# Antibody design against a Vibrio FeoC-like transcriptional regulator

Target, the FeoC-like regulator: MILSELKLYVETSGAATRAELAKHFRMSEDGVDAMMNVWVEKGKVTRCIDTNQHQKVTRVRYKLVEGLSIPLNVTV

Starting antibody Fv, numbered sequentially along each chain: VH: EVQLQQSGAELVKPGSSVKISCKTSGDDFTNNPINWVKQSHGKSLEWIGNINLDEEYERYNQKFKGKATLTVDKSSSTAYIQLNSLTSEDSAVYYCARGGGFRGYIFPGSLGYWGQGTTLTVSS VL: DIVMTQSPASLSASVGDTVTITCRASEFINNFLTWYQQKQGGSPQLLVYAASNLEDAVPSRFSGSGSGTQFSLKINRLQPEDFGTYYCQHKYNGRAAFGGGTKLEIK

Backbone model:
């Protein structure tokens, strides 16, 4: 399943850019965000937003959650 | 067919720097990061890091931060590794490699395509 | 860092023999384990991925097995072209490690 394969890619690499995932799996960047939201909400993956000196978004990355992190989506 | 062609052997002096190239060609060369692997004579392989060709996003083995710098030239589909402050411990064969396999499915982290290797000799 | 321990370090066997090479991880790595073959003077070549899946065009006399921390590569009916060094490798969370290698010499 593509959803599990996206997580597997990030688990192996530690981090991947949205554009890298989109190209590898031949899907849109919006599609990557939609699928990875599942893993972000489960606390398995973190979405990182990179910006330039003008605070414009230059890159979206997905990182594997560190083993000691407490998922934020389980709190009130 | 995916091919990775590396630059030729290098003989350099301690304290200098060297830049090794890896030119990619073939049907599916932009979808996967270029990995760099060191093989010291009589020793095992060590993963140095990787870089994606389109975004120049680097990932490094902690052991090689400061020693290695990964770059790309997107227009020529070429990846580079620069090694700084060379010592005899840097003498090795350096490979570029990327993911992929014959079946079209690529298990992440497995390296299906390898360059021919570049021998670096650091000698006084 | 995860340490991959291969055994034996070297092995001599005759054509037609069956040999087994092992790889042990210092931590649980699930099936994130790859086997490579490197012939004399050549680059490593992918043999087995995800512990047990043969790369296309690899002869069926090769097989990988194991999960968790213990892994094996088995070669049935050893052929002269199987000379070389075999490496296991894991990669997880951006961390990669290779085993020390097993040199296979055929007599």
């Amino acid at each position: 399943m593509i959803l599990s394969e996206l997580k597997l890619y990030v688990e192996t690499s530690g981090a991947a850019t949205r554009a890298e995932l989109a190209k590898h799996f031949r899907m849109s960047e919006d599609g990557v965000d939609a699928m990875m939201n599942v893993w972000v909400e489960k606390g398995k993956v973190t979405r990182c937003i990179d910006t330039n000196q003008h605070q414009k978004v230059t890159r979206v990355r997905y990182k594997l959650v560190e083993g000691l992190s407490i998922p934020l989506n389980v709190t009130v | 067919e995916v091919q990775l062609q590396q630059s030729g052997a290098e003989l350099v002096k301690p304290g200098s720097s060297v830049k090794i190239s890896c030119k990619t060609s073939g049907d599916d060369f932009t979808n996967n990061p270029i990995n760099w692997v060191k093989q010291s004579h009589g020793k095992s392989l060590e993963w140095i890091g990787n870089i994606n060709l389109d975004e120049e996003y680097e990932r490094y083995n902690q052991k090689f931060k400061g020693k290695a710098t990964l770059t790309v030239d997107k227009s020529s589909s070429t990846a580079y590794i620069q090694l700084n402050s060379l010592t005899s411990e840097d003498s090795a064969v350096y490979y570029c490699a990327r993911g992929g396999g014959f079946r079209g499915y690529i298990f992440p982290g497995s390296l299906g395509y390898w360059g021919q290797g570049t021998t670096l000799t650091v000698s006084s | 860092d995860i340490v991959m321990t291969q055994s034996p370090a070297s092995l001599s066997a005759s054509v037609g023999d069956t040999v087994t090479i092992t790889c042990r991880a210092s931590e649980f790595i699930n099936n994130f384990l790859t086997w490579y073959q490197q012939k004399q003077g050549g680059s490593p070549q992918l043999l087995v991925y995800a512990a047990s899946n043969l790369e296309d065009a690899v002869p069926s006399r090769f097989s990988g097995s194991g999960s968790g921390t213990q892994f094996s590569l088995k070669i049935n009916r050893l052929q002269p072209e199987d000379f070389g060094t075999y490496y296991c490798q894991h990669k997880y969370n951006g961390r990669a490690a290779f085993g020390g290698g097993t040199k296979l010499e055929i007599k």

All structures and binding outcomes here were computed, and none was measured.

## Heavy CDR-H2 and its partners

Round 1 made the change heavy E55->Q. The glutamate had rested against target T17 and hydrogen-bonded to it, while its backbone bonded to target R59. The change was predicted to weaken binding relative to the starting design, which remained the baseline. The variant could not be placed reliably on the target. Glutamine keeps glutamate's size but lacks its charge, so a negative charge near target R59 probably mattered.

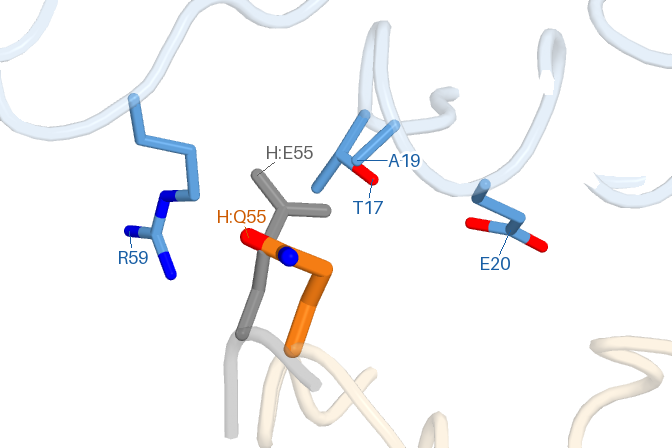
Heavy E55->Q near target T17, E20 and R59, with the old side chain gray, the new one orange and target residues blue. Dashes in these pictures mark polar contacts in a single prediction; the text goes by what most predictions agree on, which may be fewer bonds.

Round 2 combined heavy E55->S, heavy Y57->W and light K91->G. Besides the E55 contacts, these positions had supplied Y57's packing on target T17, R59 and R61, and K91's on target T12. This variant was expected to be a much weaker binder and was dropped. Its position was uncertain, and blame could not be divided among the three changes.

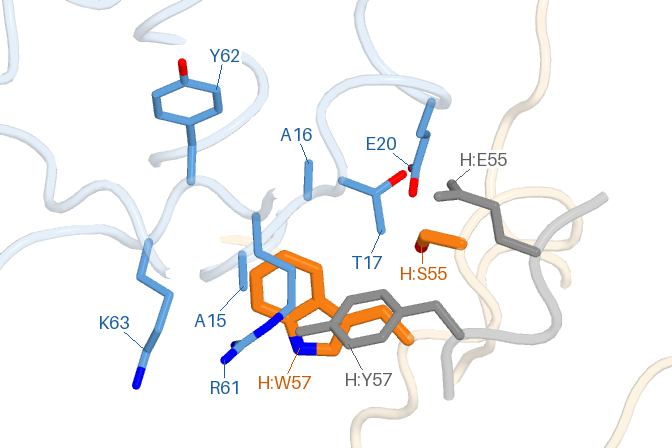
Heavy Y57->W and E55->S, overlaid near target A15, T17, E20 and R61.

Round 3 brought together heavy E55->Y, heavy P108->T and light G94->N. E55 had held target T17, P108 had lain against target L8, Y9 and T12, and G94 had made backbone hydrogen bonds with target T12 and S13. Together they were predicted to weaken binding sharply, and the baseline stood. No dependable complex emerged. Losing the glutamate may have contributed again, but no change was isolated.

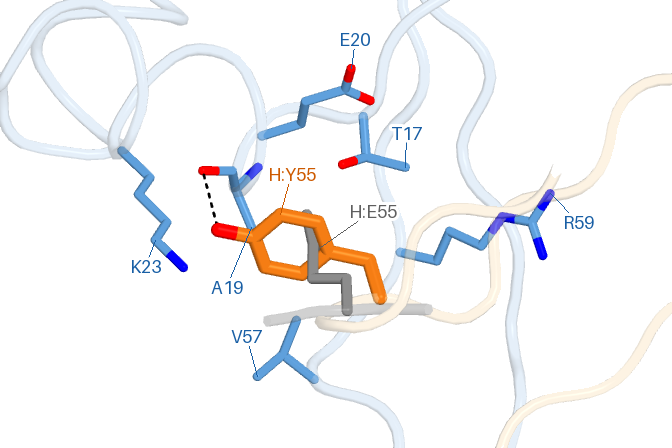
Heavy E55->Y near target T17, E20, K23 and R59.

## Heavy CDR-H1

Round 4 tested heavy P33->F, at a proline that had packed against target E20. A much weaker binder was expected, so proline stayed. The model found no convincing arrangement. Target E20 also bonded to heavy N52 and heavy R59, and a bulky ring may have crowded that polar cluster or altered the loop's shape.

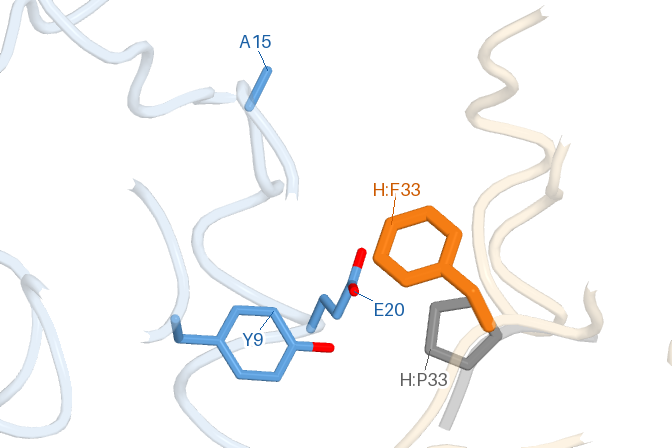
Heavy P33->F, overlaid near target Y9, A15 and E20.

## Heavy CDR-H3 and the surrounding loops

Round 5 joined heavy E56->G, heavy F107->Y and light G94->E. E56 had made no lasting target contact, F107 had packed on target L8, and G94 had bonded to the backbone of target T12 and S13. The trio was predicted to strengthen binding and became the baseline.

Y107 kept L8 and also reached target V76, while G56 and E94 had no persistent contacts. New hydrogen bonds linked the heavy T30 backbone to target H24 and heavy Y57 to target R61. Light N30 gained target V74, and heavy P108 lost L8 and T12. These adjustments may have improved the overall fit, but no single change could claim the credit.

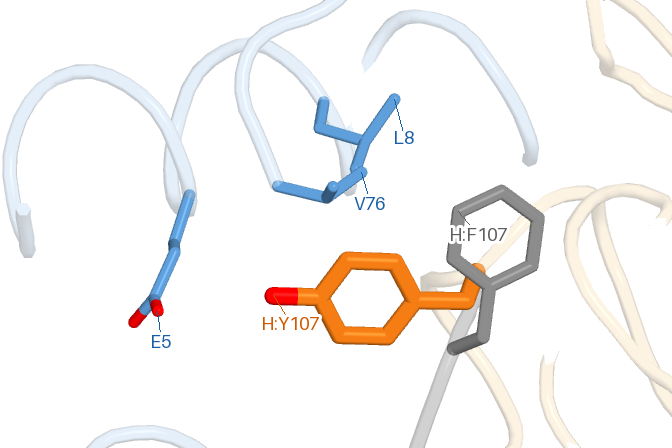
Heavy F107->Y, overlaid near target E5, L8 and V76.

Round 6 followed with heavy Y107->K, replacing the ring that lay on target L8 and V76. Lysine was predicted to weaken binding greatly and was not kept. The variant lacked a trustworthy placement. A charged tip was probably a poor partner for those hydrophobic side chains, even with acidic target E5 nearby.

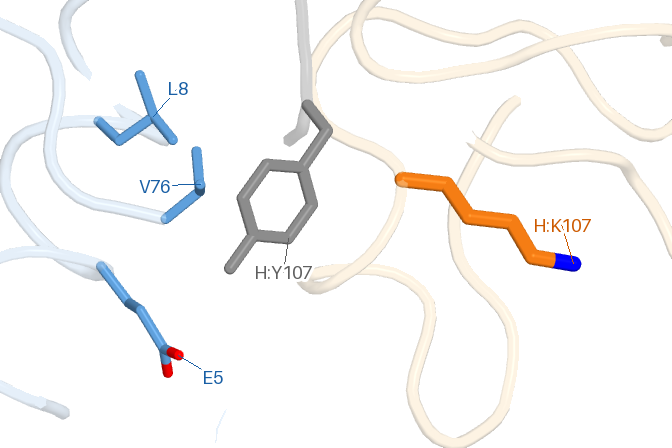
Heavy Y107->K, overlaid near target E5, L8 and V76.

In round 7, light F28->L altered a CDR-L1 residue that had packed on target L72. Predicted binding was about the same, and the baseline kept phenylalanine. Leucine still met L72, although light N30 and F32 lost target V74. Either hydrophobic side chain apparently sufficed.

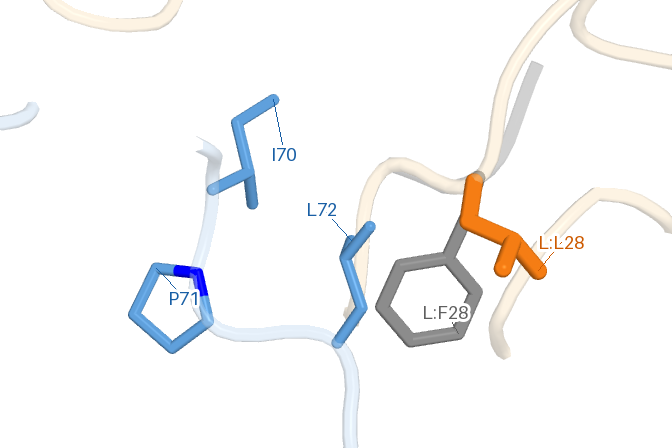
Light F28->L near target I70, P71 and L72.

Round 8 reversed a charge with heavy E55->K, where glutamate still packed on and hydrogen-bonded to target T17. The variant was expected to be a far weaker binder and was discarded. Its placement was unresolved. The penalty exceeded glutamine's, as might be expected if lysine both removed an attraction and repelled target R59.

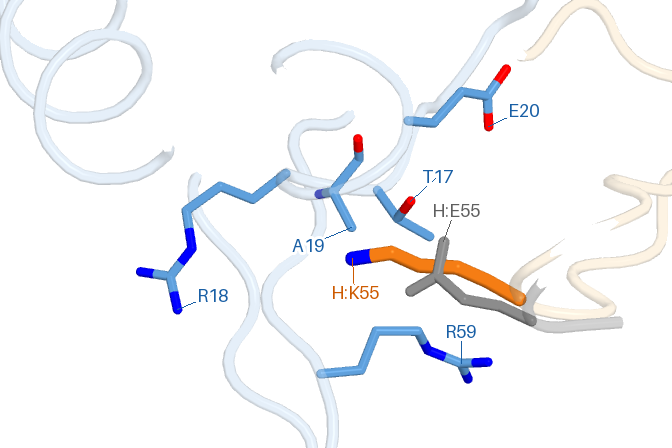
Heavy E55->K, overlaid near target T17, R18, E20 and R59.

Round 9 made heavy F29->L, at a residue that had only grazed target K23 and R26. This was predicted to leave binding essentially unchanged and was not adopted. Leucine brushed K23 alone, suggesting that the ring had contributed little to the interface.

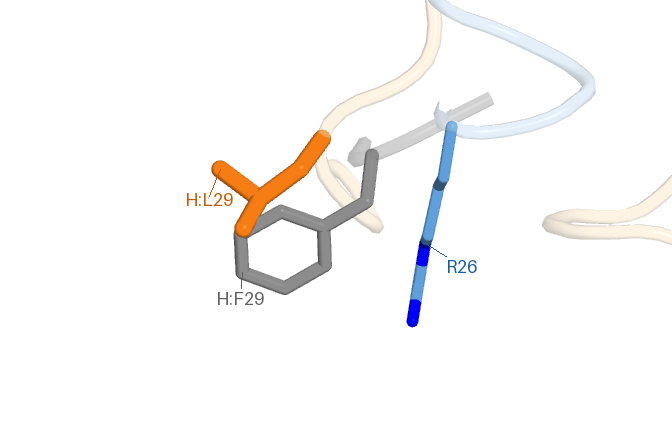
Heavy F29->L near target R26.

Round 10 removed a side chain with heavy I106->G. The isoleucine had made only glancing contact with target E5 and L8. This design was expected to be a stronger binder and took over as the baseline.

Glycine held no regular target contact. The heavy E55 backbone regained its bond to target R59 and light N31 picked up target V74, while heavy T30 lost its bond to target H24. Glycine allows backbone angles that branched isoleucine disfavors, so the loop may have settled more easily, though the contacts alone did not explain the gain.

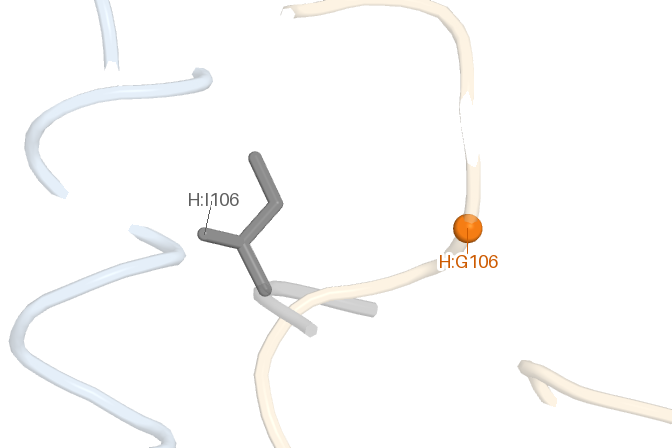
Heavy I106->G in an overlay, with no target residue close enough to be drawn.

## The light-chain loops and CDR-H3

Round 11 tried light Y92->E. The tyrosine had hydrogen-bonded to target E11 and packed against target E11, L64, I70 and P71. Binding was predicted to stay about level, and the baseline was retained. However, the antibody sat differently, with E92 packing on target R47 and forming a salt bridge to it. The tie therefore did not show that glutamate could replace tyrosine at the original site, beside acidic E11.

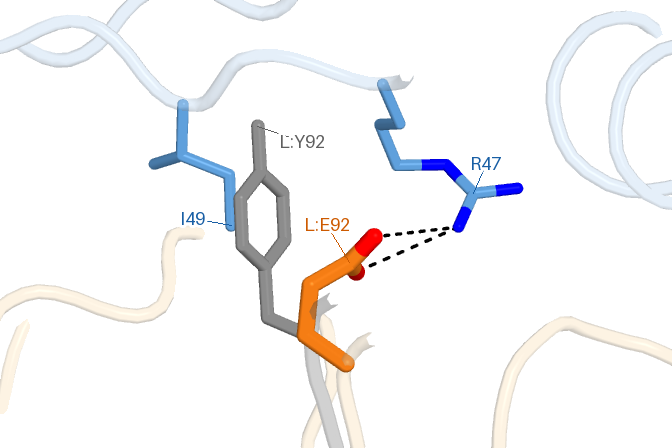
Light Y92->E, overlaid near target R47 and I49.

Round 12 applied heavy Y107->G to the ring resting on target L8. The result was expected to be a much weaker binder and was set aside. No reliable complex was modelled. Unlike its neighbor at 106, this side chain seemed to provide needed hydrophobic cover.

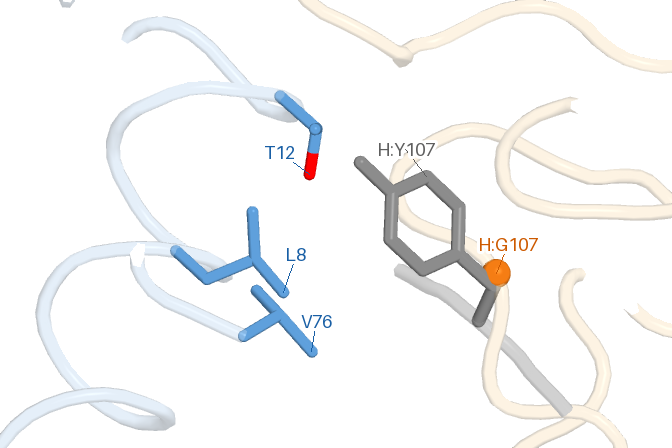
Heavy Y107->G, overlaid near target L8, T12 and V76.

Round 13 replaced the same L8-contacting tyrosine through heavy Y107->M. Little difference in binding was predicted, and tyrosine stayed. Methionine packed on target L8 and Y9, while light N31 lost target V74. Alongside the lysine and glycine results, this suggested that the position needed hydrophobic bulk but not necessarily a ring.

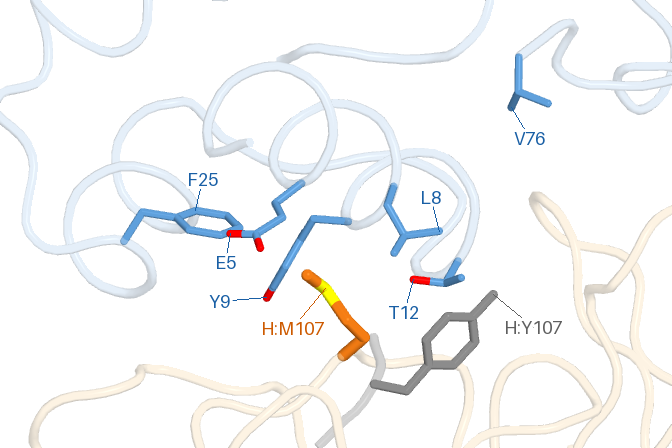
Heavy Y107->M near target L8, Y9, T12 and F25.

Round 14 introduced light N30->D. The asparagine had hydrogen-bonded to the backbone of target P71 and packed on target V74. The change was predicted to weaken binding severely and was rejected.

The antibody shifted, and D30 formed a salt bridge with target R18. Heavy E55 lost its backbone bond to target R59, heavy Y57 lost target A15, and light N31 lost V74. Aspartate lacks the amide group that can donate a hydrogen bond to a backbone carbonyl, which may have undermined the original fit. The new salt bridge evidently did not compensate.

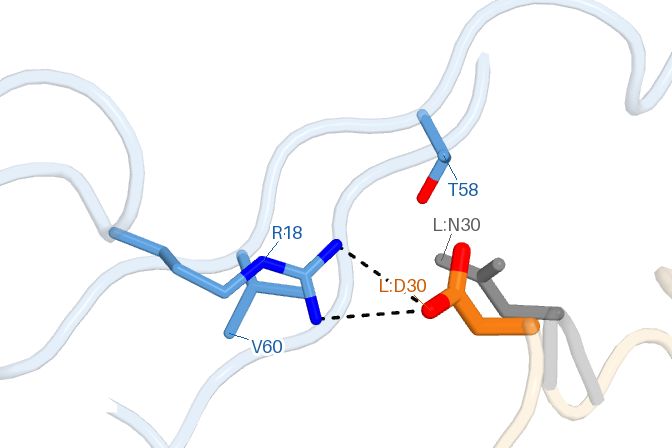
Light N30->D, overlaid near target R18, T58 and V60.

## Aromatic contacts across both chains

Round 15 combined heavy Y57->A, F102->Y and Y107->D. Y57 had covered target A15, T17, R59 and R61, F102 had lain on target F25 and R26, and Y107 on target L8. The combination was expected to be a far weaker binder, leaving the baseline in place. Its binding mode was uncertain. Losing two rings and putting a charge beside L8 were plausible causes, but could not be separated.

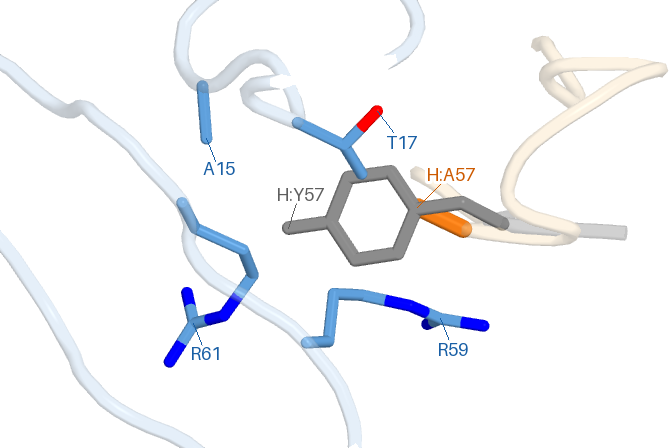
Heavy Y57->A, overlaid near target A15, T17, R59 and R61.

Round 16 made heavy E55->F, light Y92->A and light N93->H. In this baseline, E55 had a salt bridge to target R59 as well as its T17 contacts. Y92 had touched target E11, L64, I70 and P71, while N93 had bonded backbone to backbone with E11 and packed on L64. The set was predicted to weaken binding substantially and went no further. No credible placement was found. The result fit the earlier E55 replacements but did not establish what either light-chain change cost.

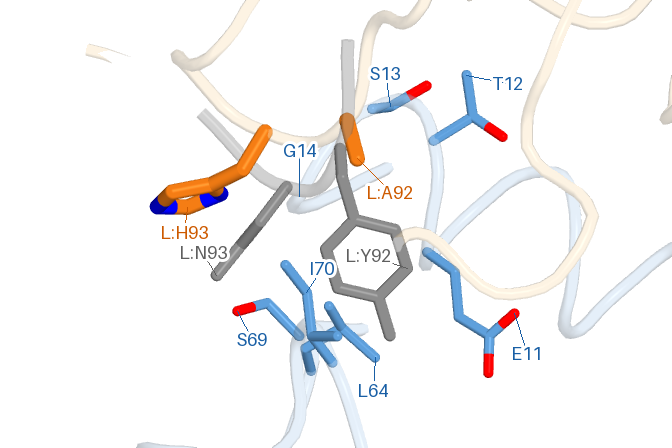
Light N93->H and Y92->A near target E11, T12, L64 and I70.

Round 17 grouped heavy F102->E, heavy P108->I and light K91->N. F102 had packed on target F25 and R26, P108 on target Y9, and K91 had hydrogen-bonded to the target T12 backbone. A much weaker binder was expected, and none was carried forward. The antibody's position was again unclear. Lost aromatic packing, a reshaped loop or the shorter reach at 91 could each have contributed.

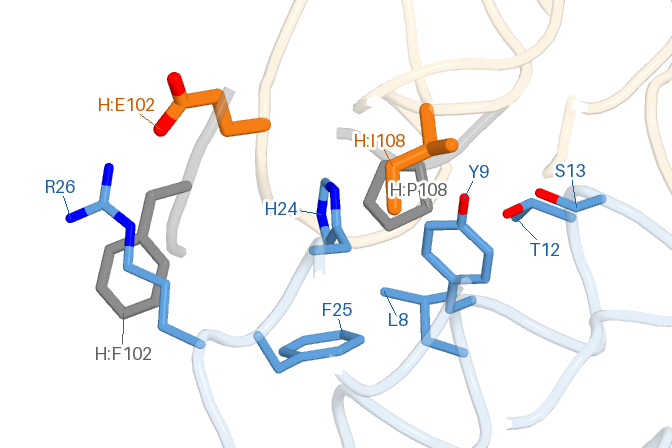
Heavy P108->I and F102->E near target Y9, T12, F25 and R26.

Round 18 tested light F32->T, at a ring that had packed on target L8, T12 and I70. The change was predicted to strengthen binding and entered the baseline.

Threonine only skimmed L8. Heavy P108 regained T12, heavy R59 met target S13, and heavy R103 met target F25. Meanwhile, light F28 lost target L72, and light Y92 lost P71 and its hydrogen bond to E11. The smaller residue may have let the heavy chain seat more closely, at the expense of light-chain contacts.

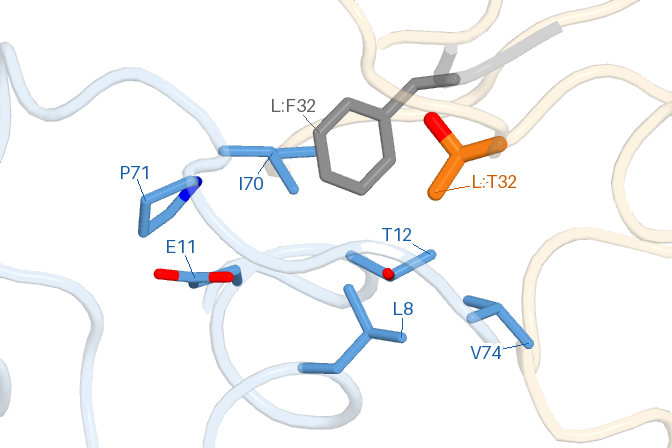
Light F32->T near target L8, E11, T12 and I70.

## The interface as a whole

The best design came from round 18 and carried heavy E56->G, I106->G and F107->Y with light F32->T and G94->E. It was expected to be a far stronger binder than the start, and its interface was modelled with confidence.

Its sequence was: VH: EVQLQQSGAELVKPGSSVKISCKTSGDDFTNNPINWVKQSHGKSLEWIGNINLDEGYERYNQKFKGKATLTVDKSSSTAYIQLNSLTSEDSAVYYCARGGGFRGYGYPGSLGYWGQGTTLTVSS VL: DIVMTQSPASLSASVGDTVTITCRASEFINNTLTWYQQKQGGSPQLLVYAASNLEDAVPSRFSGSGSGTQFSLKINRLQPEDFGTYYCQHKYNERAAFGGGTKLEIK

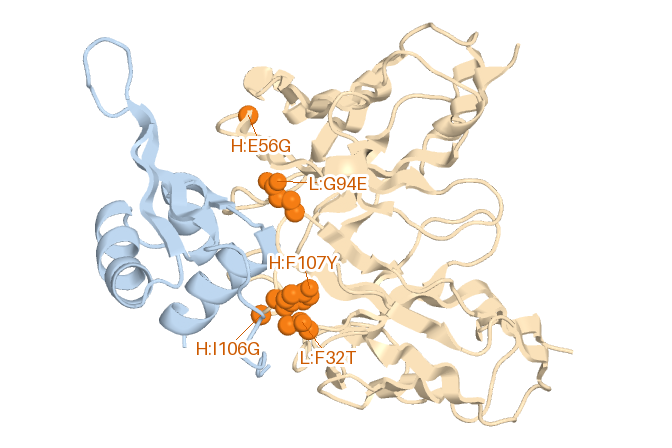
The final complex, with the target pale blue, the antibody pale orange and side chains that differ from the start as orange spheres.

The predictions favored glutamate at heavy 55, against target T17 and near target R59, and a large hydrophobic residue at heavy 107, over target L8. They also favored compact proline at heavy 33, and small residues at heavy 106 and light 32.

Other contacts carried the modelled interface without being tested singly. Heavy N52 and R59 held target E20, heavy D54 paired with target K23, and heavy N32, R103 and G104 bonded to target H24, with R103 also pairing with target E5. Heavy Y57 lay across target A15, T17, R59 and R61, heavy F102 covered target F25 and R26, and heavy P108 met target Y9 and T12. Light K91 and N93 bonded to the backbone around target E11 and T12.

The predictions argued against removing or reversing the charge at heavy 55, placing lysine or glycine at heavy 107, putting a bulky ring at heavy 33, or using aspartate at light 30.